Designing an antibody Fv against a DUF3253 protein

The target is a DUF3253 domain-containing protein from Flavobacteriales, and the binder is an antibody Fv. Every structure and every change in binding described here comes from computation, with no measurement to confirm it.

Target sequence: MSEIIRNAHLKFAKDRGFEKTFCPSEVARELFPDIWREKMDEVRNVAQELINENLIEVSQKGEIKNQNISKLIGPIRLRLKKPL

Starting design: VH: EVQLVQSGAEVKKPGASVKVSCKASGYDFEFHIYHWVRQAPGQGLEWIGGIFQILDLRFYRRKFQGRVTMTADTSTSTVYMELSSLRSEDTAVYYCARFGSSYTRGFNYWGQGTLVTVSS VL: DVQVTQSPSSLSASVGDRVTITCRSSQSVKTNNNNARLSWYLHKPGKAPQLLIYEASNRASGVPDRFSGSGSGTDFTLTISSLQPEDFATYYCQQNLYPPLTFGQGTKVEIK

Binder residues carry H: for the heavy chain or L: for the light chain, and target residues have no prefix. Numbering runs sequentially along each chain.

In the starting model, H:Phe31 in CDR-H1 and H:Phe52, H:Ile54, H:Leu55 and H:Leu57 in CDR-H2 cover a patch formed by the target's Asn7, Leu10, Lys11, Lys14, Leu55, Leu80 and Pro83. From CDR-H3, H:Arg105 makes salt bridges to Glu49 and Glu53. The light chain meets a more polar surface, with CDR-L1 at Asn52, Asn66 and Asn68, and CDR-L3 at Asn54. Each variant is built on the best design so far and compared with it, and only improvements are carried forward.

1. L:N33D puts a negative charge on a CDR-L1 residue that hydrogen-bonds to Asn68. The mutation is predicted to weaken affinity for the target. The aspartate bonds to Asn52 instead. Its side chain can no longer donate a hydrogen bond, and its charge probably sits poorly near Glu49.

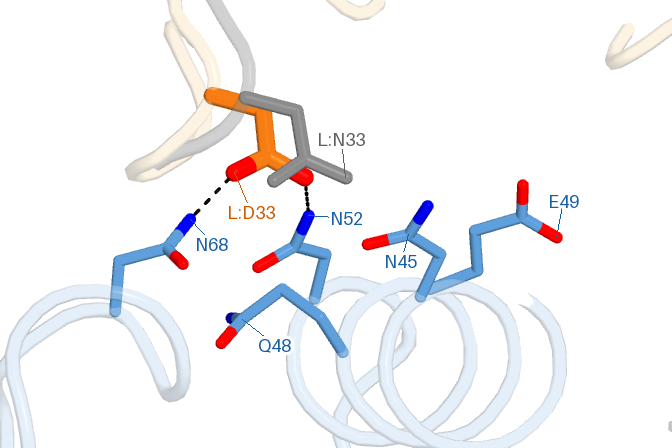
L:N33D near Glu49, Asn52 and Asn68, with the old side chain in gray, the new one in orange and target residues in blue. Here and below, any dashes link polar atoms that lie close in one sampled model; the text goes by what most predictions agree on, which may be fewer bonds.

2. H:I54F places an aromatic ring in CDR-H2, where isoleucine rests against Lys14. The variant shows essentially unchanged binding in the model and is set aside. Phenylalanine reaches Leu10, Lys11 and Lys14, and its backbone hydrogen-bonds to Lys14. Contacts also appear elsewhere, but neighboring H:Leu55 loses Leu10, so gains and losses may cancel.

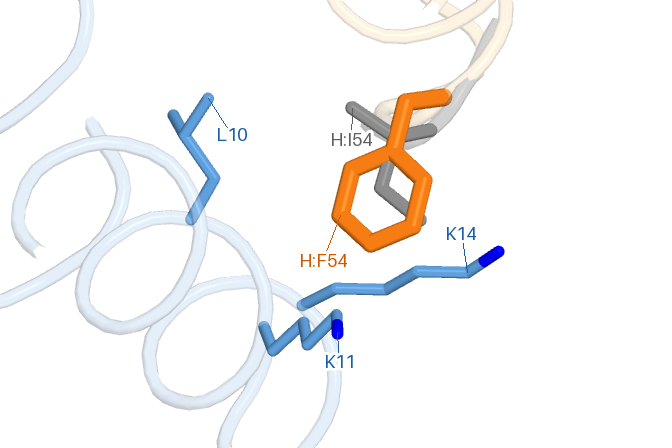
H:I54F beside the target's Leu10, Lys11 and Lys14.

3. L:L97T shortens a CDR-L3 leucine whose backbone hydrogen-bonds to Asn54. The computed verdict is detrimental. Threonine makes no lasting contact with the target, and H:Arg105 loses its salt bridge to Glu49. The leucine side chain may help seat the loop in a way that a small polar one cannot.

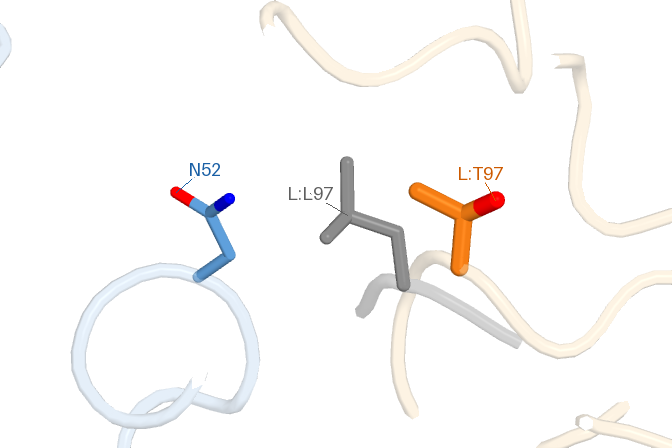
L:L97T with the target's Asn52.

4. H:Y103G removes a CDR-H3 ring that only grazes Glu49. With this mutation, the modelled complex appears far less stable than the best design so far. No reliable binding pose emerges. So faint a contact cannot explain the loss, but the tyrosine may brace a loop that glycine leaves too flexible.

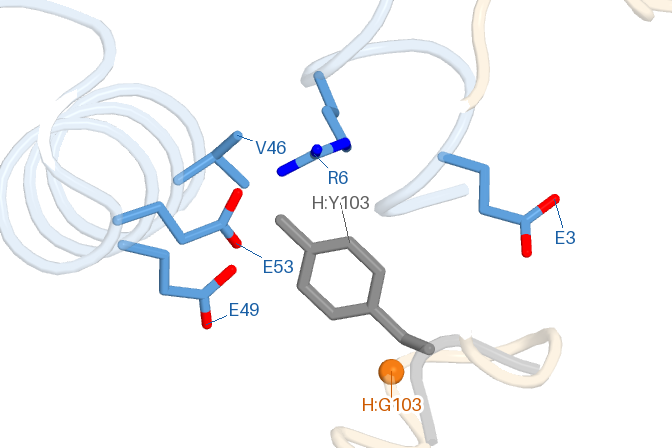
H:Y103G laid onto the earlier design's pose, near Glu3, Arg6, Glu49 and Glu53.

5. H:F31Y and L:N32V come together. H:Phe31 lies against Asn7, Leu10 and Lys11, while L:Asn32 hydrogen-bonds to the Asn66 backbone and, through its own backbone, to Asn68. For predicted binding, the pair is beneficial, and both are kept. Tyrosine retains Asn7 and Leu10, and valine trades the hydrogen bonds for packing against Gln67 and Asn68. A compact nonpolar group may suit that target loop, though neither mutation can be credited alone.

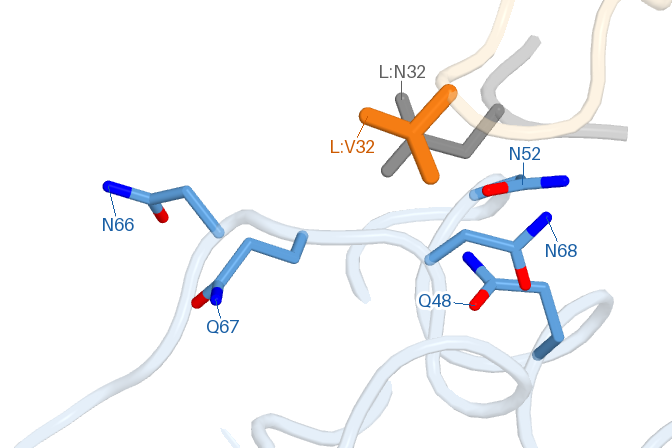
L:N32V beside the target's Asn66, Gln67 and Asn68.

6. H:I54F returns on this updated background, again replacing an isoleucine that touches Lys14. It is predicted to improve affinity and is carried forward. The ring spreads over Leu10, Lys11 and Lys14, with a backbone hydrogen bond to Lys14, and this time nothing is lost elsewhere. The long carbon stems of lysines likely offer good nonpolar packing, but the benefit seems to depend on the rest of the binder.

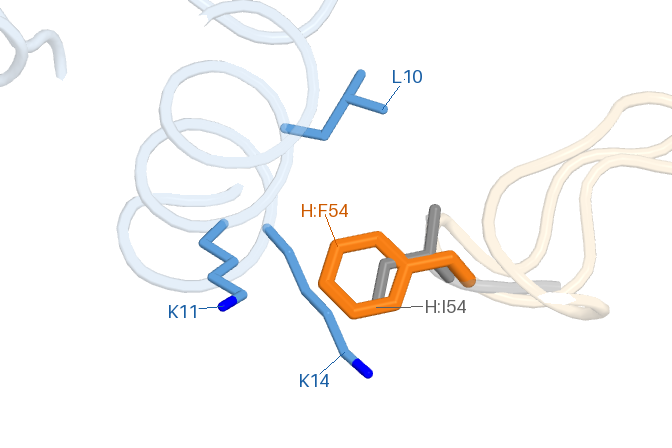
H:I54F against the helical residues Leu10, Lys11 and Lys14.

7. H:S101D adds an acid to CDR-H3, where serine just brushes Glu3. The variant shows about the same computed binding. Aspartate stays equally peripheral, which may be why the like charges cost little. Elsewhere, H:Tyr31 gains Lys11, while H:Leu57 loses Phe18 and H:Phe59 loses Pro83.

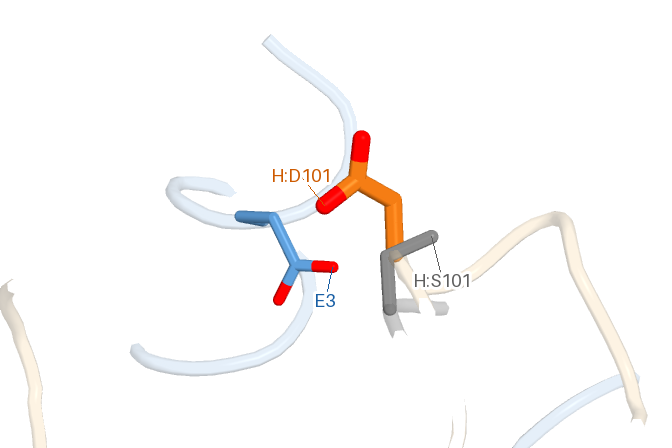
H:S101D with the target's Glu3.

8. H:L57W enlarges a CDR-H2 leucine that sits against Phe18 and Pro83. The prediction comes out detrimental. Tryptophan touches Leu55, Leu80, Lys81 and Pro83 but gives up Phe18, and H:Ile33 comes away from the target's Leu55. The bulky ring may win its contacts by disturbing the fit around it.

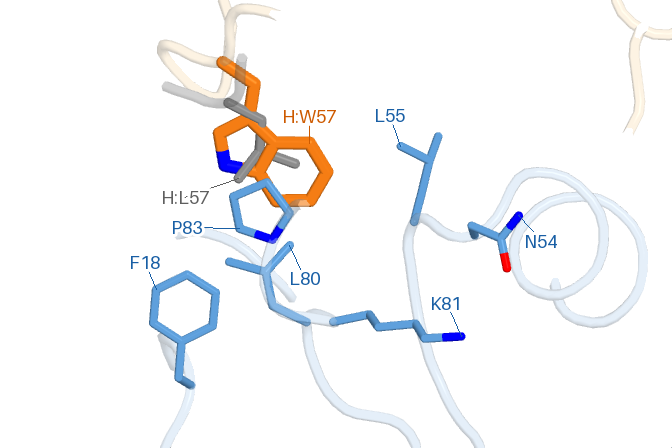
H:L57W among the target's Phe18, Leu55, Leu80, Lys81 and Pro83.

9. H:F52Y and L:V32T each introduce a hydroxyl, the first where phenylalanine covers Leu10 and Leu55, the second where valine meets Asn68. Carrying both, the complex is predicted to be much less stable. The binder cannot be placed with confidence. Burying a hydroxyl between leucines is a plausible cost, but its effect cannot be separated from the threonine's.

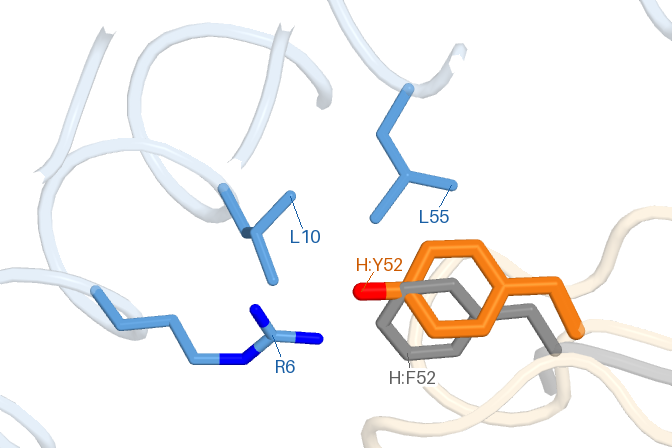
H:F52Y near the target's Arg6, Leu10 and Leu55.

10. H:Y31A cuts a CDR-H1 tyrosine that leans on Asn7 down to a methyl group. For modelled binding, this is strongly detrimental. Alanine keeps no steady hold on the target, H:Ser102 loses its backbone hydrogen bond to Glu3, and L:Asn33 leaves Gln48. A ring here probably steadies the binder well beyond its own contacts.

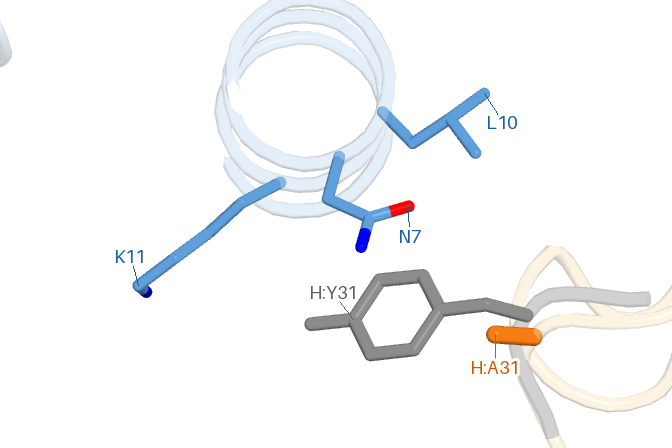
H:Y31A facing the target's Asn7, Leu10 and Lys11.

11. H:I33R replaces a CDR-H1 isoleucine touching the target's Leu55, while L:V32N restores asparagine where valine touches Asn68. Together they are predicted to weaken affinity sharply. The model finds no trustworthy pose. Since the starting design accommodates L:Asn32, suspicion falls on the long, charged arginine beside a hydrophobic patch, though it is not tested alone.

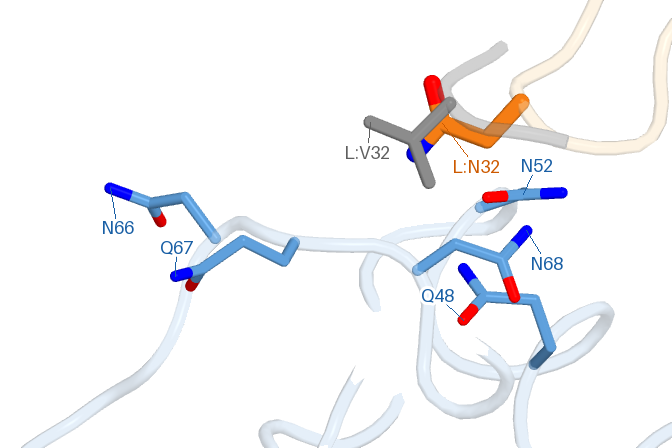
L:V32N near the target's Asn52, Asn66, Gln67 and Asn68.

12. L:L97S and L:P99N alter CDR-L3, where the leucine backbone bonds to Asn54 and the proline only skims it. The variant shows greatly reduced binding in the prediction. The pose shifts: L:Asn99 hydrogen-bonds with Glu53 and Asn54, but serine hardly reaches the target, and heavy-chain contacts with Asn7, Lys11 and Leu55 are lost. The new polar bonds seem a poor trade for that packing.

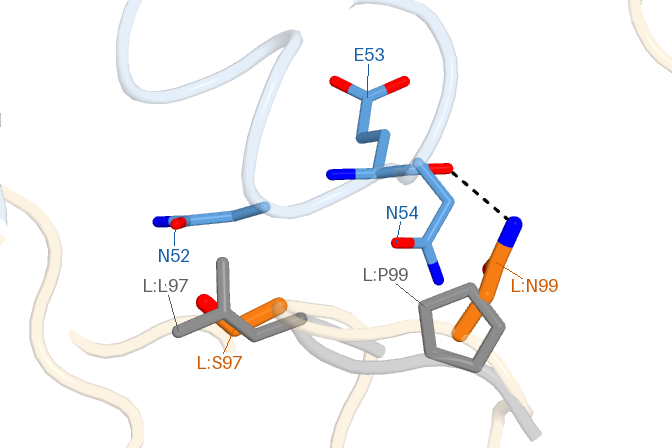
L:L97S and L:P99N near Asn52, Glu53 and Asn54, with the old binder laid onto the new pose.

13. H:F54L removes the ring that spans Leu10, Lys11 and Lys14. The computed effect is inconsequential, so phenylalanine stays. Leucine lets go of Lys11 but keeps Leu10, Lys14 and the backbone hydrogen bond. This suggests that a hydrophobic side chain with enough reach can serve without being aromatic.

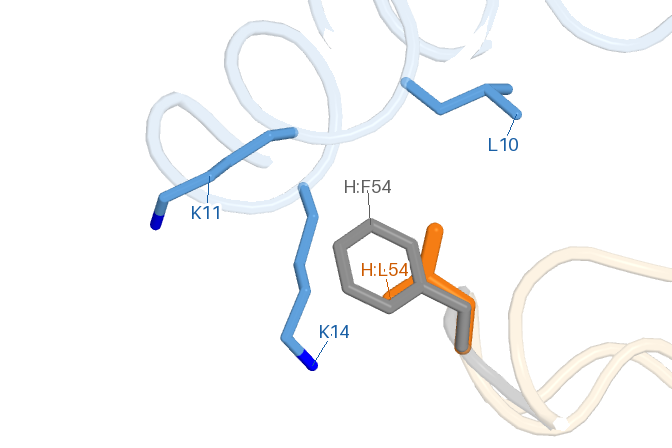
H:F54L alongside the target's Leu10, Lys11 and Lys14.

14. L:T31D and L:V32N change CDR-L1 neighbors that contact Asn52 and Asn68, respectively. With the pair in place, the modelled complex appears less stable. Aspartate still touches Asn52, and asparagine recovers its original hydrogen bonds, but L:Asn33 turns from Gln48 and Asn52 to Asn68. Either the added negative charge or the loss of valine could be responsible.

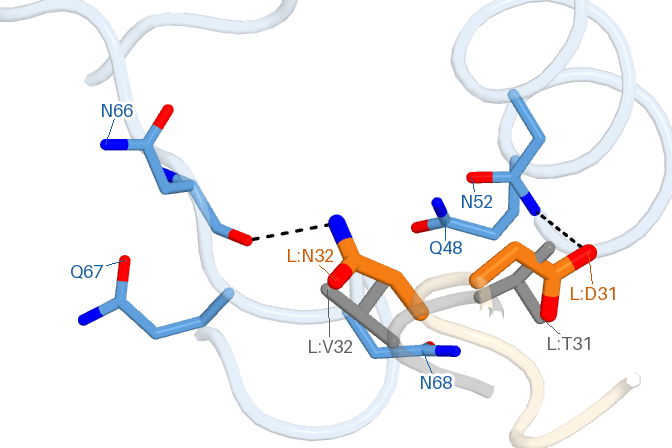
L:T31D and L:V32N with the target's Gln48, Asn52, Asn66 and Asn68.

15. L:L97N swaps the leucine whose backbone bonds to Asn54 for a polar residue of similar size. For predicted binding, it is highly detrimental. Asparagine makes only glancing contact with Asn52 and Glu53, and heavy-chain contacts with Phe18, Leu55 and Pro83 drop away. Every polar replacement here has fared badly, suggesting that leucine's hydrophobic character helps position the Fv.

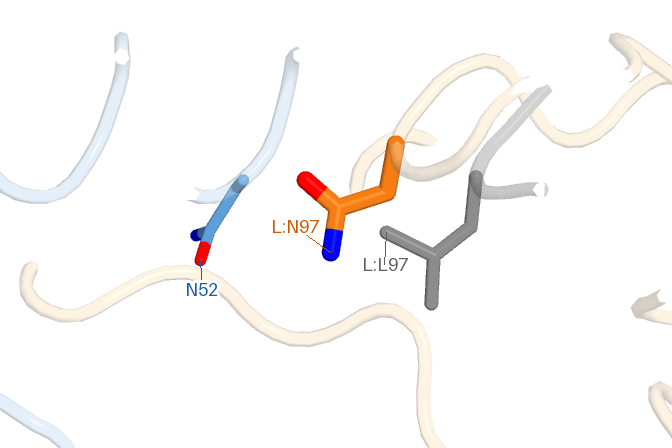
L:L97N next to the target's Asn52.

16. H:L57R puts a long, positive side chain where leucine meets Phe18 and Pro83. It is predicted to improve affinity and is kept. Arginine holds on to Pro83 and hydrogen-bonds to the Lys81 backbone. A flexible stem with a polar tip probably suits this edge of the patch better than leucine or tryptophan. The gain comes despite lost packing by H:Ile33 and H:Phe59 and the loss of the bond from L:Leu97 to Asn54, so that bond alone is unlikely to explain the value of L:Leu97.

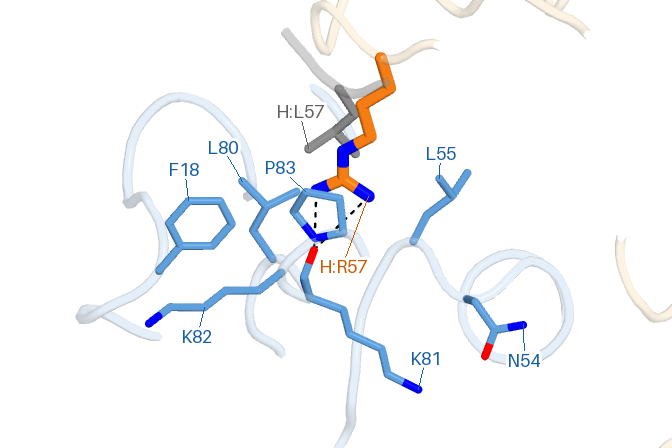
H:L57R near the target's Phe18, Lys81, Lys82 and Pro83.

17. H:R105N removes the CDR-H3 charge that pairs with Glu49 and Glu53 but also lies close to Arg6. The variant shows roughly unchanged binding in the model, and arginine stays. Asparagine scarcely reaches Glu49. Relief from repulsion by Arg6 may offset the lost salt bridges.

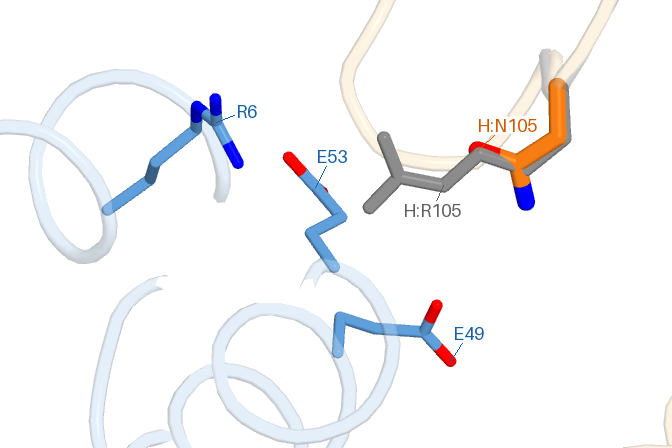
H:R105N among the target's Arg6, Glu49 and Glu53.

18. H:I33Q introduces an amide where isoleucine now only grazes Glu53. The predicted verdict is neutral, and the mutation is not kept. Glutamine hydrogen-bonds to Glu53, and H:Arg105 settles against the same residue. The new bond may only repay the cost of stripping water from both partners.

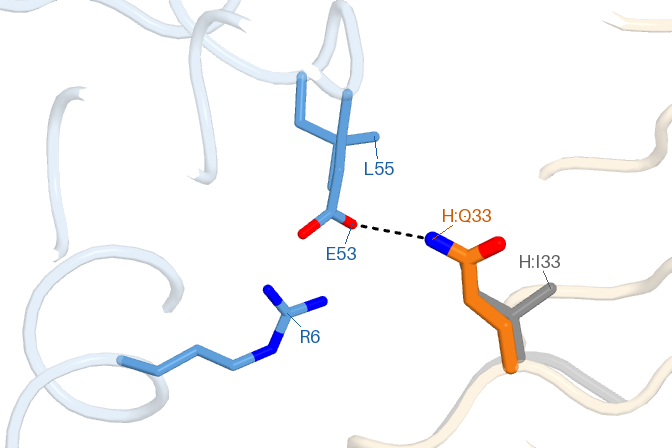
H:I33Q with the target's Arg6, Glu53 and Leu55.

The best design overall is variant 16, which carries H:F31Y, H:I54F, H:L57R and L:N32V. It is predicted to bind far better than the starting design, and its interface is modelled with confidence.

Final design: VH: EVQLVQSGAEVKKPGASVKVSCKASGYDFEYHIYHWVRQAPGQGLEWIGGIFQFLDRRFYRRKFQGRVTMTADTSTSTVYMELSSLRSEDTAVYYCARFGSSYTRGFNYWGQGTLVTVSS VL: DVQVTQSPSSLSASVGDRVTITCRSSQSVKTVNNNARLSWYLHKPGKAPQLLIYEASNRASGVPDRFSGSGSGTDFTLTISSLQPEDFATYYCQQNLYPPLTFGQGTKVEIK

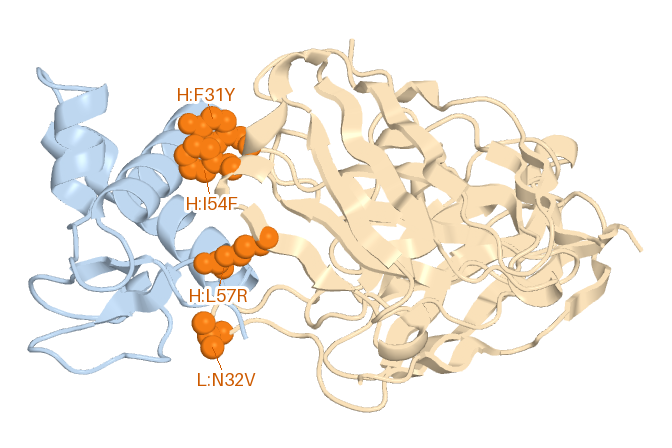
The whole final complex, with the target in pale blue, the binder in pale orange and side chains that differ from the start as orange spheres.

What does this target want from a binder? The predictions favor hydrophobic cover over Leu10, Leu55, Leu80 and the stems of Lys11 and Lys14. That means rings at H:Tyr31 and H:Phe52, phenylalanine or leucine at H:54, and H:Leu55 alongside. At the edge of the patch, they favor arginine at H:57, which can reach the Lys81 backbone.

On the polar side, the favored design has L:Val32 against Asn68, a gain seen only together with H:Tyr31. Uncharged L:Asn33 bonds to Glu49 and Asn52, and L:Arg37 forms a salt bridge with Glu49. H:Tyr103 and L:Leu97 seem to matter more than their modest contacts suggest, whereas H:Ser101 and H:Arg105 tolerate the replacements tried.

The predictions argue against stripping the rings from H:31 or H:103, making L:97 polar, putting tryptophan at H:57 or adding acid to CDR-L1. A hydroxyl at H:52 and an arginine at H:33 are also suspect, though each appears only alongside another mutation. Extra contacts are not enough in themselves, because their predicted value depends on how the rest of the interface settles around them.